# Nanobody substitutions against an ACT domain-containing protein

The target is an ACT domain-containing protein from Thermoplasmata.

Target sequence: MMLQPTCHLKEVAPQMNWGVVEIVPVDASMPGILASVSSIIAKAKISIRQAIVDDFRLSKEPRLFIVTEKPLPGSMISRIRQSKGVKAVISY

Starting nanobody, numbered sequentially along the chain: QVQLQESGGGLVQPGGSLRLSCAASGSVSSNAIWGWYRQAPGKQREPVAISLSGSNTDYAEPVKGRFTISRDNAQNKVYLQMNSLKPEDTAVYYCWLYQFSQRRASWGQGTQVTVSS

Predicted complex (target, then binder):
Amino acid sequence: MMLQPTCHLKEVAPQMNWGVVEIVPVDASMPGILASVSSIIAKAKISIRQAIVDDFRLSKEPRLFIVTEKPLPGSMISRIRQSKGVKAVISY
Amino acid sequence: QVQLQESGGGLVQPGGSLRLSCAASGSVSSNAIWGWYRQAPGKQREPVAISLSGSNTDYAEPVKGRFTISRDNAQNKVYLQMNSLKPEDTAVYYCWLYQFSQRRASWGQGTQVTVSS
């Protein structure tokens, strides 16, 4: 019997055909990270549905979440990962 | 952590309307994603309507123009107004909630909607 799973955004996003990326900044106080990332996504003509900084209960490692209308290509994920101030990118 | 309770389901004739409500117990962030899924007998659970923050909504094609999701962040509630109901809308409707700070979703126990003459 399968245990009652914890539903994560990782499970929901494919059902909705969203792209979801979680960005870990090198320095959360550094300005401009959201602008740089959203510019990359916008140039590909992909709509951003929501962008969120979720620092509640996680203020030690604040992150930026971006929900897009469709999954982001791997090449775009790589470009985002190479952006100034980005330490890591987790895509769903 | 957060518990969800749906209400408002029932038996309705084709062409009728129902309004589902879902209330969350506990703390809910205003940037949370709320939604409704449904599961008909013998079918997989499917998304119906999603409410993102900032008045962003997304609907499954079969319900566009007939169903409207809305949220009340102050009362920790989400609603689903279902108009022009059809027999194929018969299903158990589940509320769900995703909170980014906790990276987890919560599901309600479901409310039955039956559209039949």
């Amino acid at each position: 019997m399968m245990l009652q799973p914890t539903c994560h955004l990782k499970e929901v996003a494919p059902q909705m055909n969203w792209g979801v990326v979680e960005i870990v900044p090198v320095d959360a106080s550094m300005p401009g990270i959201l602008a740089s990332v959203s510019s990359i996504i916008a140039k590909a003509k992909i709509s951003i549905r929501q962008a969120i900084v979720d620092d509640f209960r996680l203020s030690k490692e604040p992150r930026l979440f971006i929900v897009t209308e469709k999954p982001l290509p791997g090449s775009m994920i790589s470009r985002i990962r190479q952006s100034k101030g980005v330490k890591a990118v987790i895509s769903y | 952590q957060v518990q969800l309770q749906e209400s408002g389901g029932g038996l309705v004739q084709p062409g009728g309307s129902l309004r589902l409500s879902c209330a969350a117990s506990g703390s809910v962030s205003s940037n949370a994603i709320w939604g409704w899924y449904r599961q008909a007998p013998g079918k997989q659970r499917e998304p119906v309507a999603i409410s993102l923050s900032g008045s962003n909504t997304d609907y499954a094609e079969p319900v566009k123009g007939r169903f409207t999701i809305s949220r009340d962040n102050a009362q920790n509630k989400v609603y689903l107004q279902m108009n022009s109901l059809k027999p194929e809308d018969t299903a158990v409707y589940y509320c769900w909630l995703y909170q980014f700070s906790q990276r987890r979703a919560s599901w309600g126990q479901g409310t039955q909607v039956t559209v039949s003459s």

All structures and effects here are computed predictions, and real binding may differ.

1. We begin with W34M in the binder's CDR1, where the tryptophan makes no lasting contact with the target. Predicted binding is essentially unchanged, so the starting design remains our template. Methionine makes no lasting contact either, which may be why little happens.

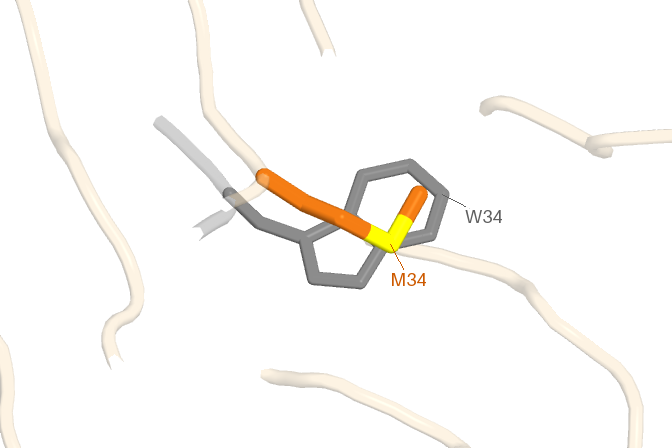
W34M, with the old side chain gray and the new one orange; target residues, blue in other close-ups, are too distant to appear. Only one of the repeated predictions is pictured each time, with dashes for its possible hydrogen bonds; the text follows the consensus of the predictions, so the two can differ.

2. Next come N56D, S101N and R104S. N56 hydrogen-bonds to the backbone of target R49, S101 has no regular partner, and R104 rests against target T6. Predicted affinity is higher, and this mutant becomes the template. D56 forms a salt bridge with target R49, while N101 and S104 have no steady partners. Binder R103 also gains a salt bridge to target D54. Better charge pairing is a plausible cause, though we cannot credit any single substitution.

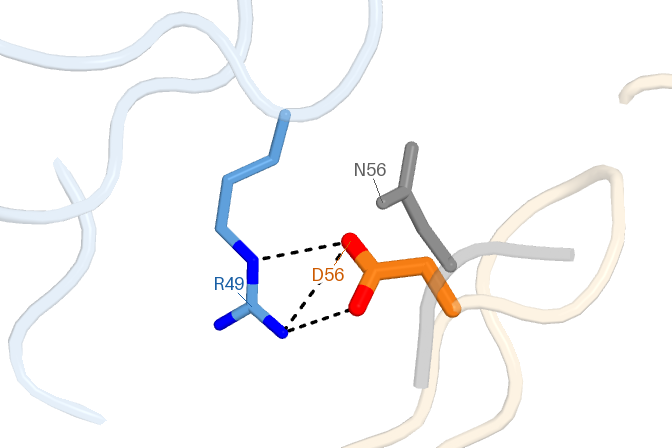
N56D beside target R49.

3. F100I replaces a CDR3 ring that lies against target L9, I52 and F65. Predicted binding is greatly reduced. The model cannot place the binder reliably, suggesting that a branched chain is a poor replacement for a flat ring on this hydrophobic patch.

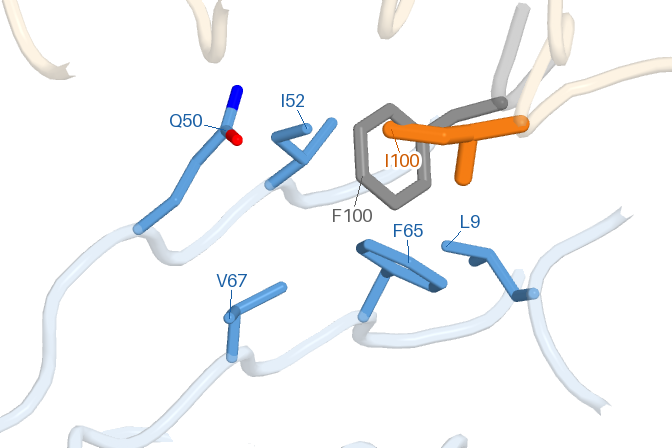
F100I among target L9, Q50, I52, F65 and V67.

4. Now take I33R, Y59R and Y98S. I33 touches target W18, Y59 grazes target M16, and Y98 leans on target L9. The mutant has much lower predicted affinity, and no dependable binding geometry emerges. Charged or small polar groups probably suit these nonpolar partners badly.

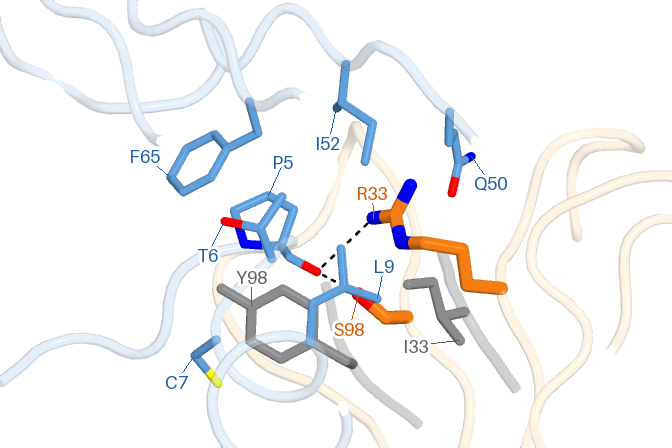
I33R and Y98S, with target residues including L9, I52 and F65.

5. F100V returns to the ring that contacts target L9, I52 and F65. Predicted affinity is lower. Valine keeps target I52 and F65 but loses L9, and hydrogen bonds to target Q15 and Q50 disappear elsewhere. Phenylalanine probably fits the patch better, although the contacts do not explain why valine suffers less than isoleucine.

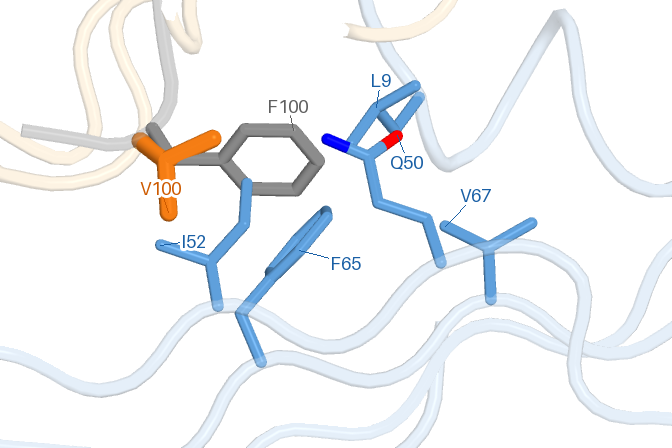
F100V with target L9, Q50, I52, F65 and V67.

6. This mutant combines I33H, Y59K and F100L. In the template, I33 meets target W18, Y59 skims target M16, and F100 covers its hydrophobic patch. Predicted binding is sharply reduced, leaving the binder's placement uncertain. Added polarity beside target W18 and the loss of the phenyl ring could both contribute.

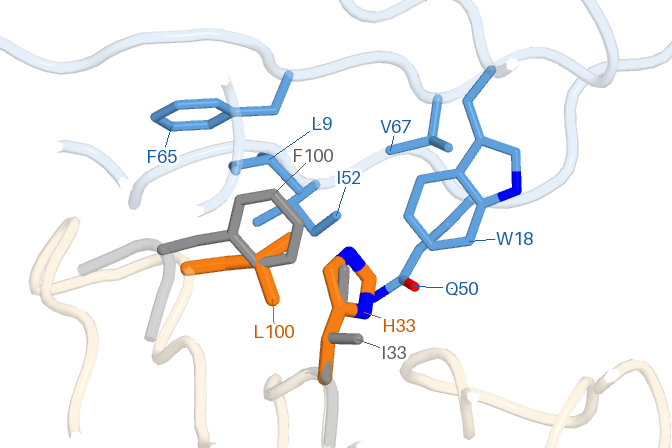
F100L and I33H overlaid on the template pose, near target L9, W18, I52 and F65.

7. Consider I50R, L52V and A105L. In CDR2, I50 contacts target M16 and W18, and L52 contacts target W18 and R49; in CDR3, A105 only brushes target H8. Predicted affinity is far lower, with no trustworthy complex to inspect. Burying arginine against nonpolar residues may be costly, as may the size changes at the other positions.

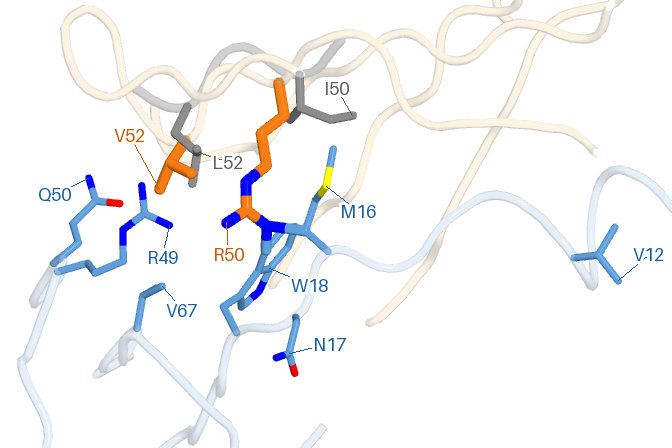
I50R and L52V near target M16, W18, R49 and Q50.

8. D56W, D58T and Y59M all fall in CDR2. Both aspartates form salt bridges with target R49. D58 also hydrogen-bonds to target W18 and touches target M16, which Y59 just reaches. Here predicted binding is reduced. W56 lies against target R49, T58 retains only target M16, and M59 stays peripheral. The likely lesson is that packing against this arginine does not replace pairing with its charge.

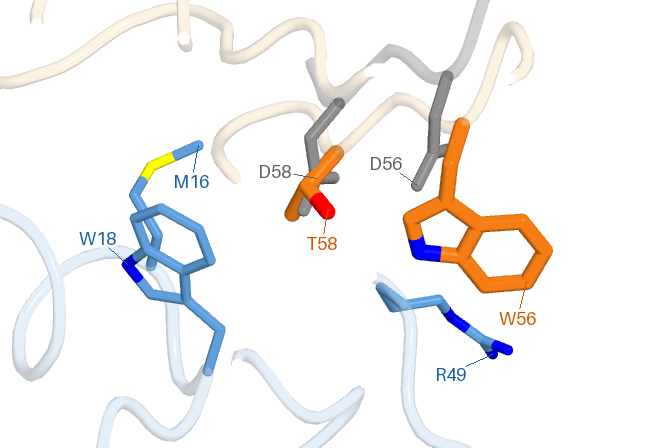
D58T and D56W with target M16, W18 and R49.

9. We stay in CDR2 for L52V, S53D and D58I. L52 sits against target W18 and R49, S53 hydrogen-bonds to target Q50, and D58 engages target M16, W18 and R49. The result is much lower predicted affinity, without a convincing docked arrangement. Isoleucine cannot supply the polar bonds of D58, and the other substitutions may further disturb the loop's fit.

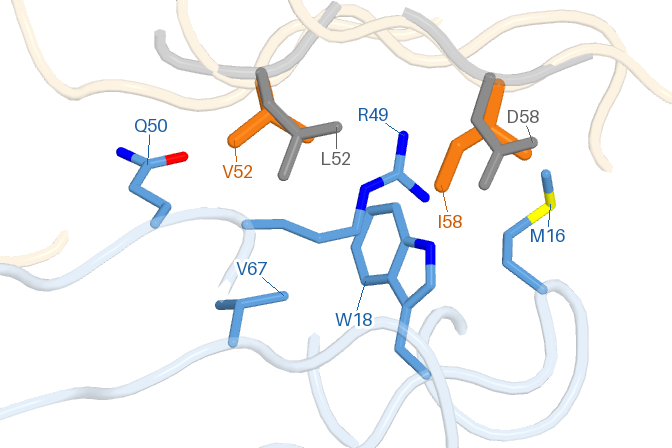
D58I and L52V overlaid on the template pose, near target M16, W18, R49 and Q50.

10. Next are G54S, Y98L and Q102T. Of the old residues, only Y98 has a steady partner, target L9. Predicted binding is improved, and we carry all three forward. L98 keeps that contact, while S54 and T102 remain unengaged. The binder shifts: L52 gains a backbone hydrogen bond with target Q50, W96 reaches target M16, and F100 reaches target V67, although binder N31 and Y37 lose hydrogen bonds. The benefit may come from this reseating, which we cannot assign to one substitution.

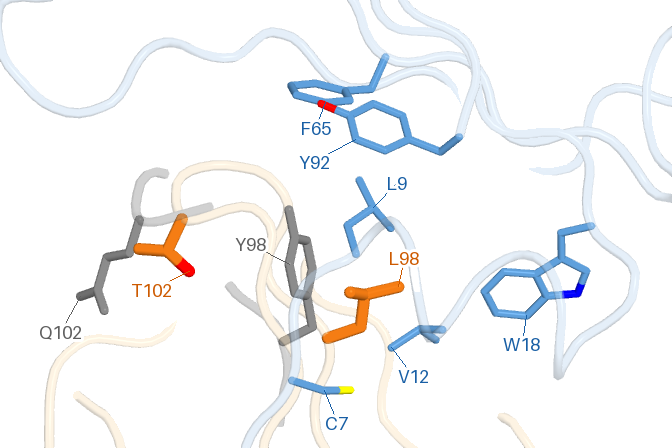
Y98L and Q102T, with target residues including L9, V12 and F65.

11. R103K changes a CDR3 arginine that forms salt bridges with target E22 and D54, lies against target L9 and F65, and pairs its backbone with that of L9. It also sits near the like-charged target R63. Predicted affinity is lower. Lysine keeps only the bridge to target D54, and the binder moves. Positive charge alone seems insufficient; arginine's reach and broad, flat end probably matter too.

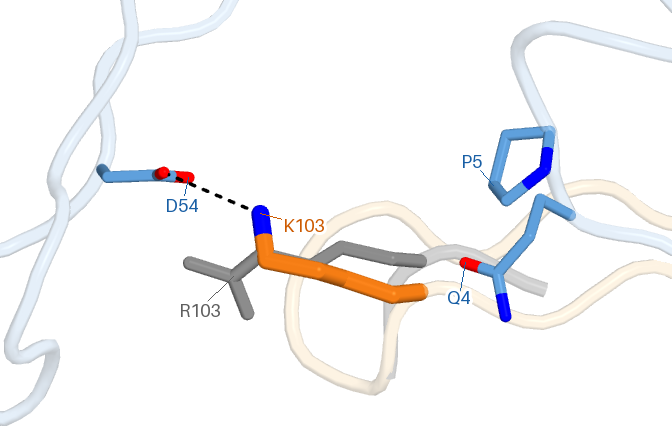
R103K, with the template overlaid on the new pose, near target Q4, P5 and D54.

12. F100Y, N101R and R103V arrive together. F100 contacts target L9, I52, F65 and V67, N101 lightly touches target D54 and F56, and R103 has the network just described. Predicted binding is strongly reduced, and the model finds no reliable placement. Valine cannot form salt bridges, and a tyrosine hydroxyl may be unwelcome in the hydrophobic patch.

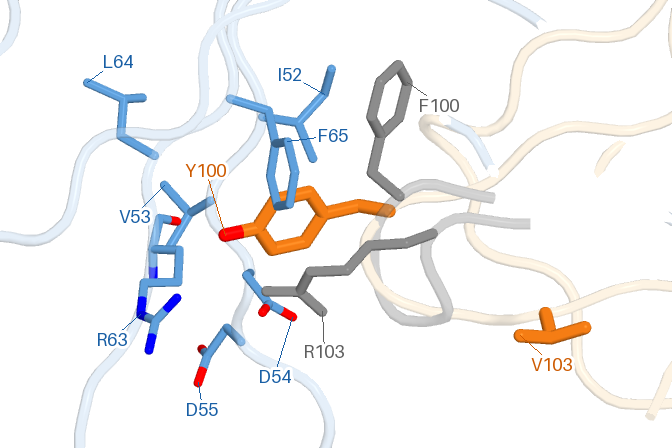
R103V and F100Y overlaid on the template pose, near target I52, D54, R63 and F65.

13. W34M now appears on the current template, where W34 still has no steady target contact. Predicted affinity is much higher, making this mutant the template. M34 does not engage the target either, but binder L52 gains contact with target W18, and binder W96 with target V12. Position 34 usually faces the nanobody core, so methionine may subtly adjust the binding face. Since the same substitution is neutral in the starting design, its effect apparently depends on the intervening changes.

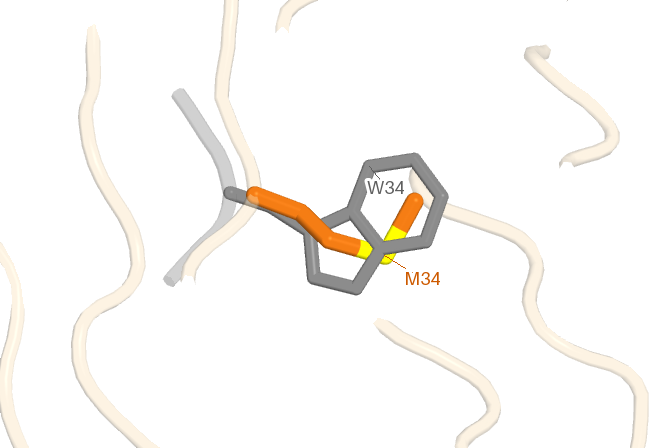
W34M, with no target residue near enough to show.

14. Now we have I50V, D56T and S106G. I50 touches target M16 and W18, D56 pairs with target R49, and S106 grazes target P5 and T6. This time predicted binding is greatly reduced. The binder docks differently: V50 keeps only target W18, T56 meets target R49 without a salt bridge, and G106 skims target M1 and L3. Lost packing, lost charge and added flexibility could each play a part.

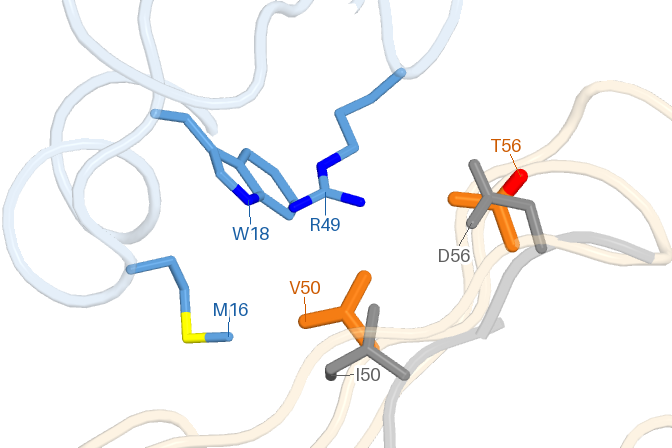
I50V and D56T with target M16, W18 and R49.

15. Take I50W, R103M and S104I. I50 rests on target M16 and W18, R103 engages target L9, E22 and F65, and S104 brushes target C7, H8 and L9. Far lower predicted affinity follows, with the complex poorly defined. Tryptophan may crowd its site, and methionine cannot pair with the charge of target E22.

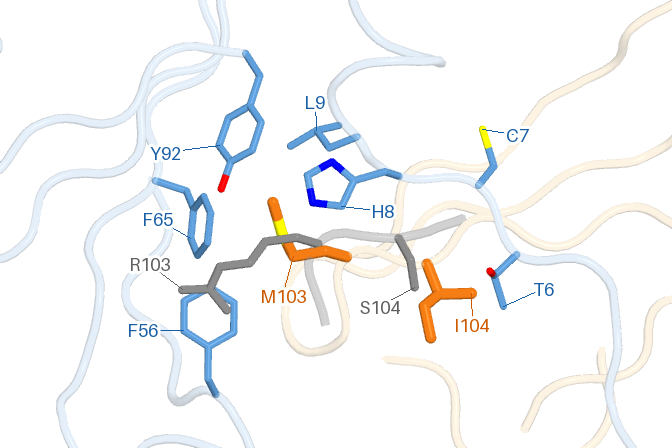
R103M and S104I near target C7, H8, L9 and F65.

16. This mutant carries I50M, F100M and A105S. I50 and F100 occupy their hydrophobic sites, while the backbone of A105 hydrogen-bonds to that of target C7. Predicted binding is severely reduced. In a shifted pose, M50 loses target M16, M100 loses target V67, and S105 loses the backbone bond. Flexible methionines may fit less snugly, though we cannot separate their effects from the serine's.

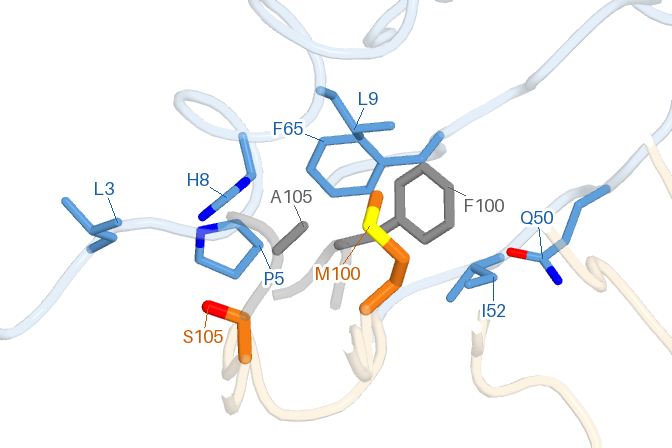
F100M and A105S near target H8, L9, I52 and F65.

17. A105V alters just the alanine whose backbone pairs with target C7. Predicted affinity is much lower. Valine keeps that bond and reaches target V12, but binder W96 loses its own contact with that residue. Binder L4 also loses its hydrogen bond to target Q4, and R103 its packing against target L9. The extra bulk probably displaces more useful interactions.

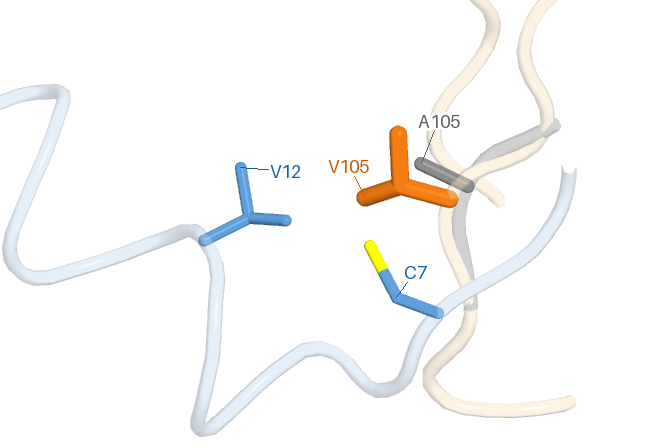
A105V with target C7 and V12.

The best design overall is mutant 13, with much higher predicted affinity than the start. It carries W34M, G54S, N56D, Y98L, S101N, Q102T and R104S.

Final sequence: QVQLQESGGGLVQPGGSLRLSCAASGSVSSNAIMGWYRQAPGKQREPVAISLSSSDTDYAEPVKGRFTISRDNAQNKVYLQMNSLKPEDTAVYYCWLLQFNTRSASWGQGTQVTVSS

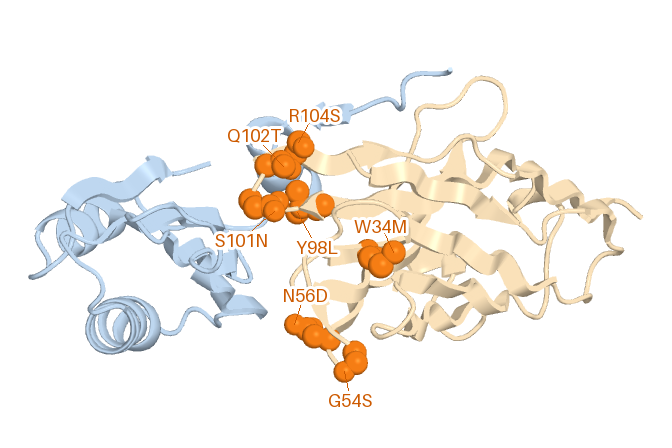
The final complex, with the target pale blue, the binder pale orange, and side chains that differ from the start as orange spheres.

So what does this target want? The predictions favor closely fitted hydrophobic side chains: phenylalanine at binder position 100 against target L9, I52, F65 and V67, and binder I33, I50 and L52 around target W18. Binder W96 and L98 extend this surface over target V12, M16 and L9.

They also favor aspartates at 56 and 58 facing target R49, and arginine at 103 reaching target E22. Backbone hydrogen bonds from binder R103, A105 and W107 run along target L9, C7 and P5, with a small alanine preferred at 105. Away from the interface, methionine at 34 helps once the other retained substitutions are present.

Single substitutions argue against isoleucine or valine at 100, lysine at 103 and valine at 105. More tentatively, since the evidence comes from combined substitutions, the predictions disfavor removing the CDR2 aspartates or placing charged, polar or differently shaped side chains at the hydrophobic positions around target W18.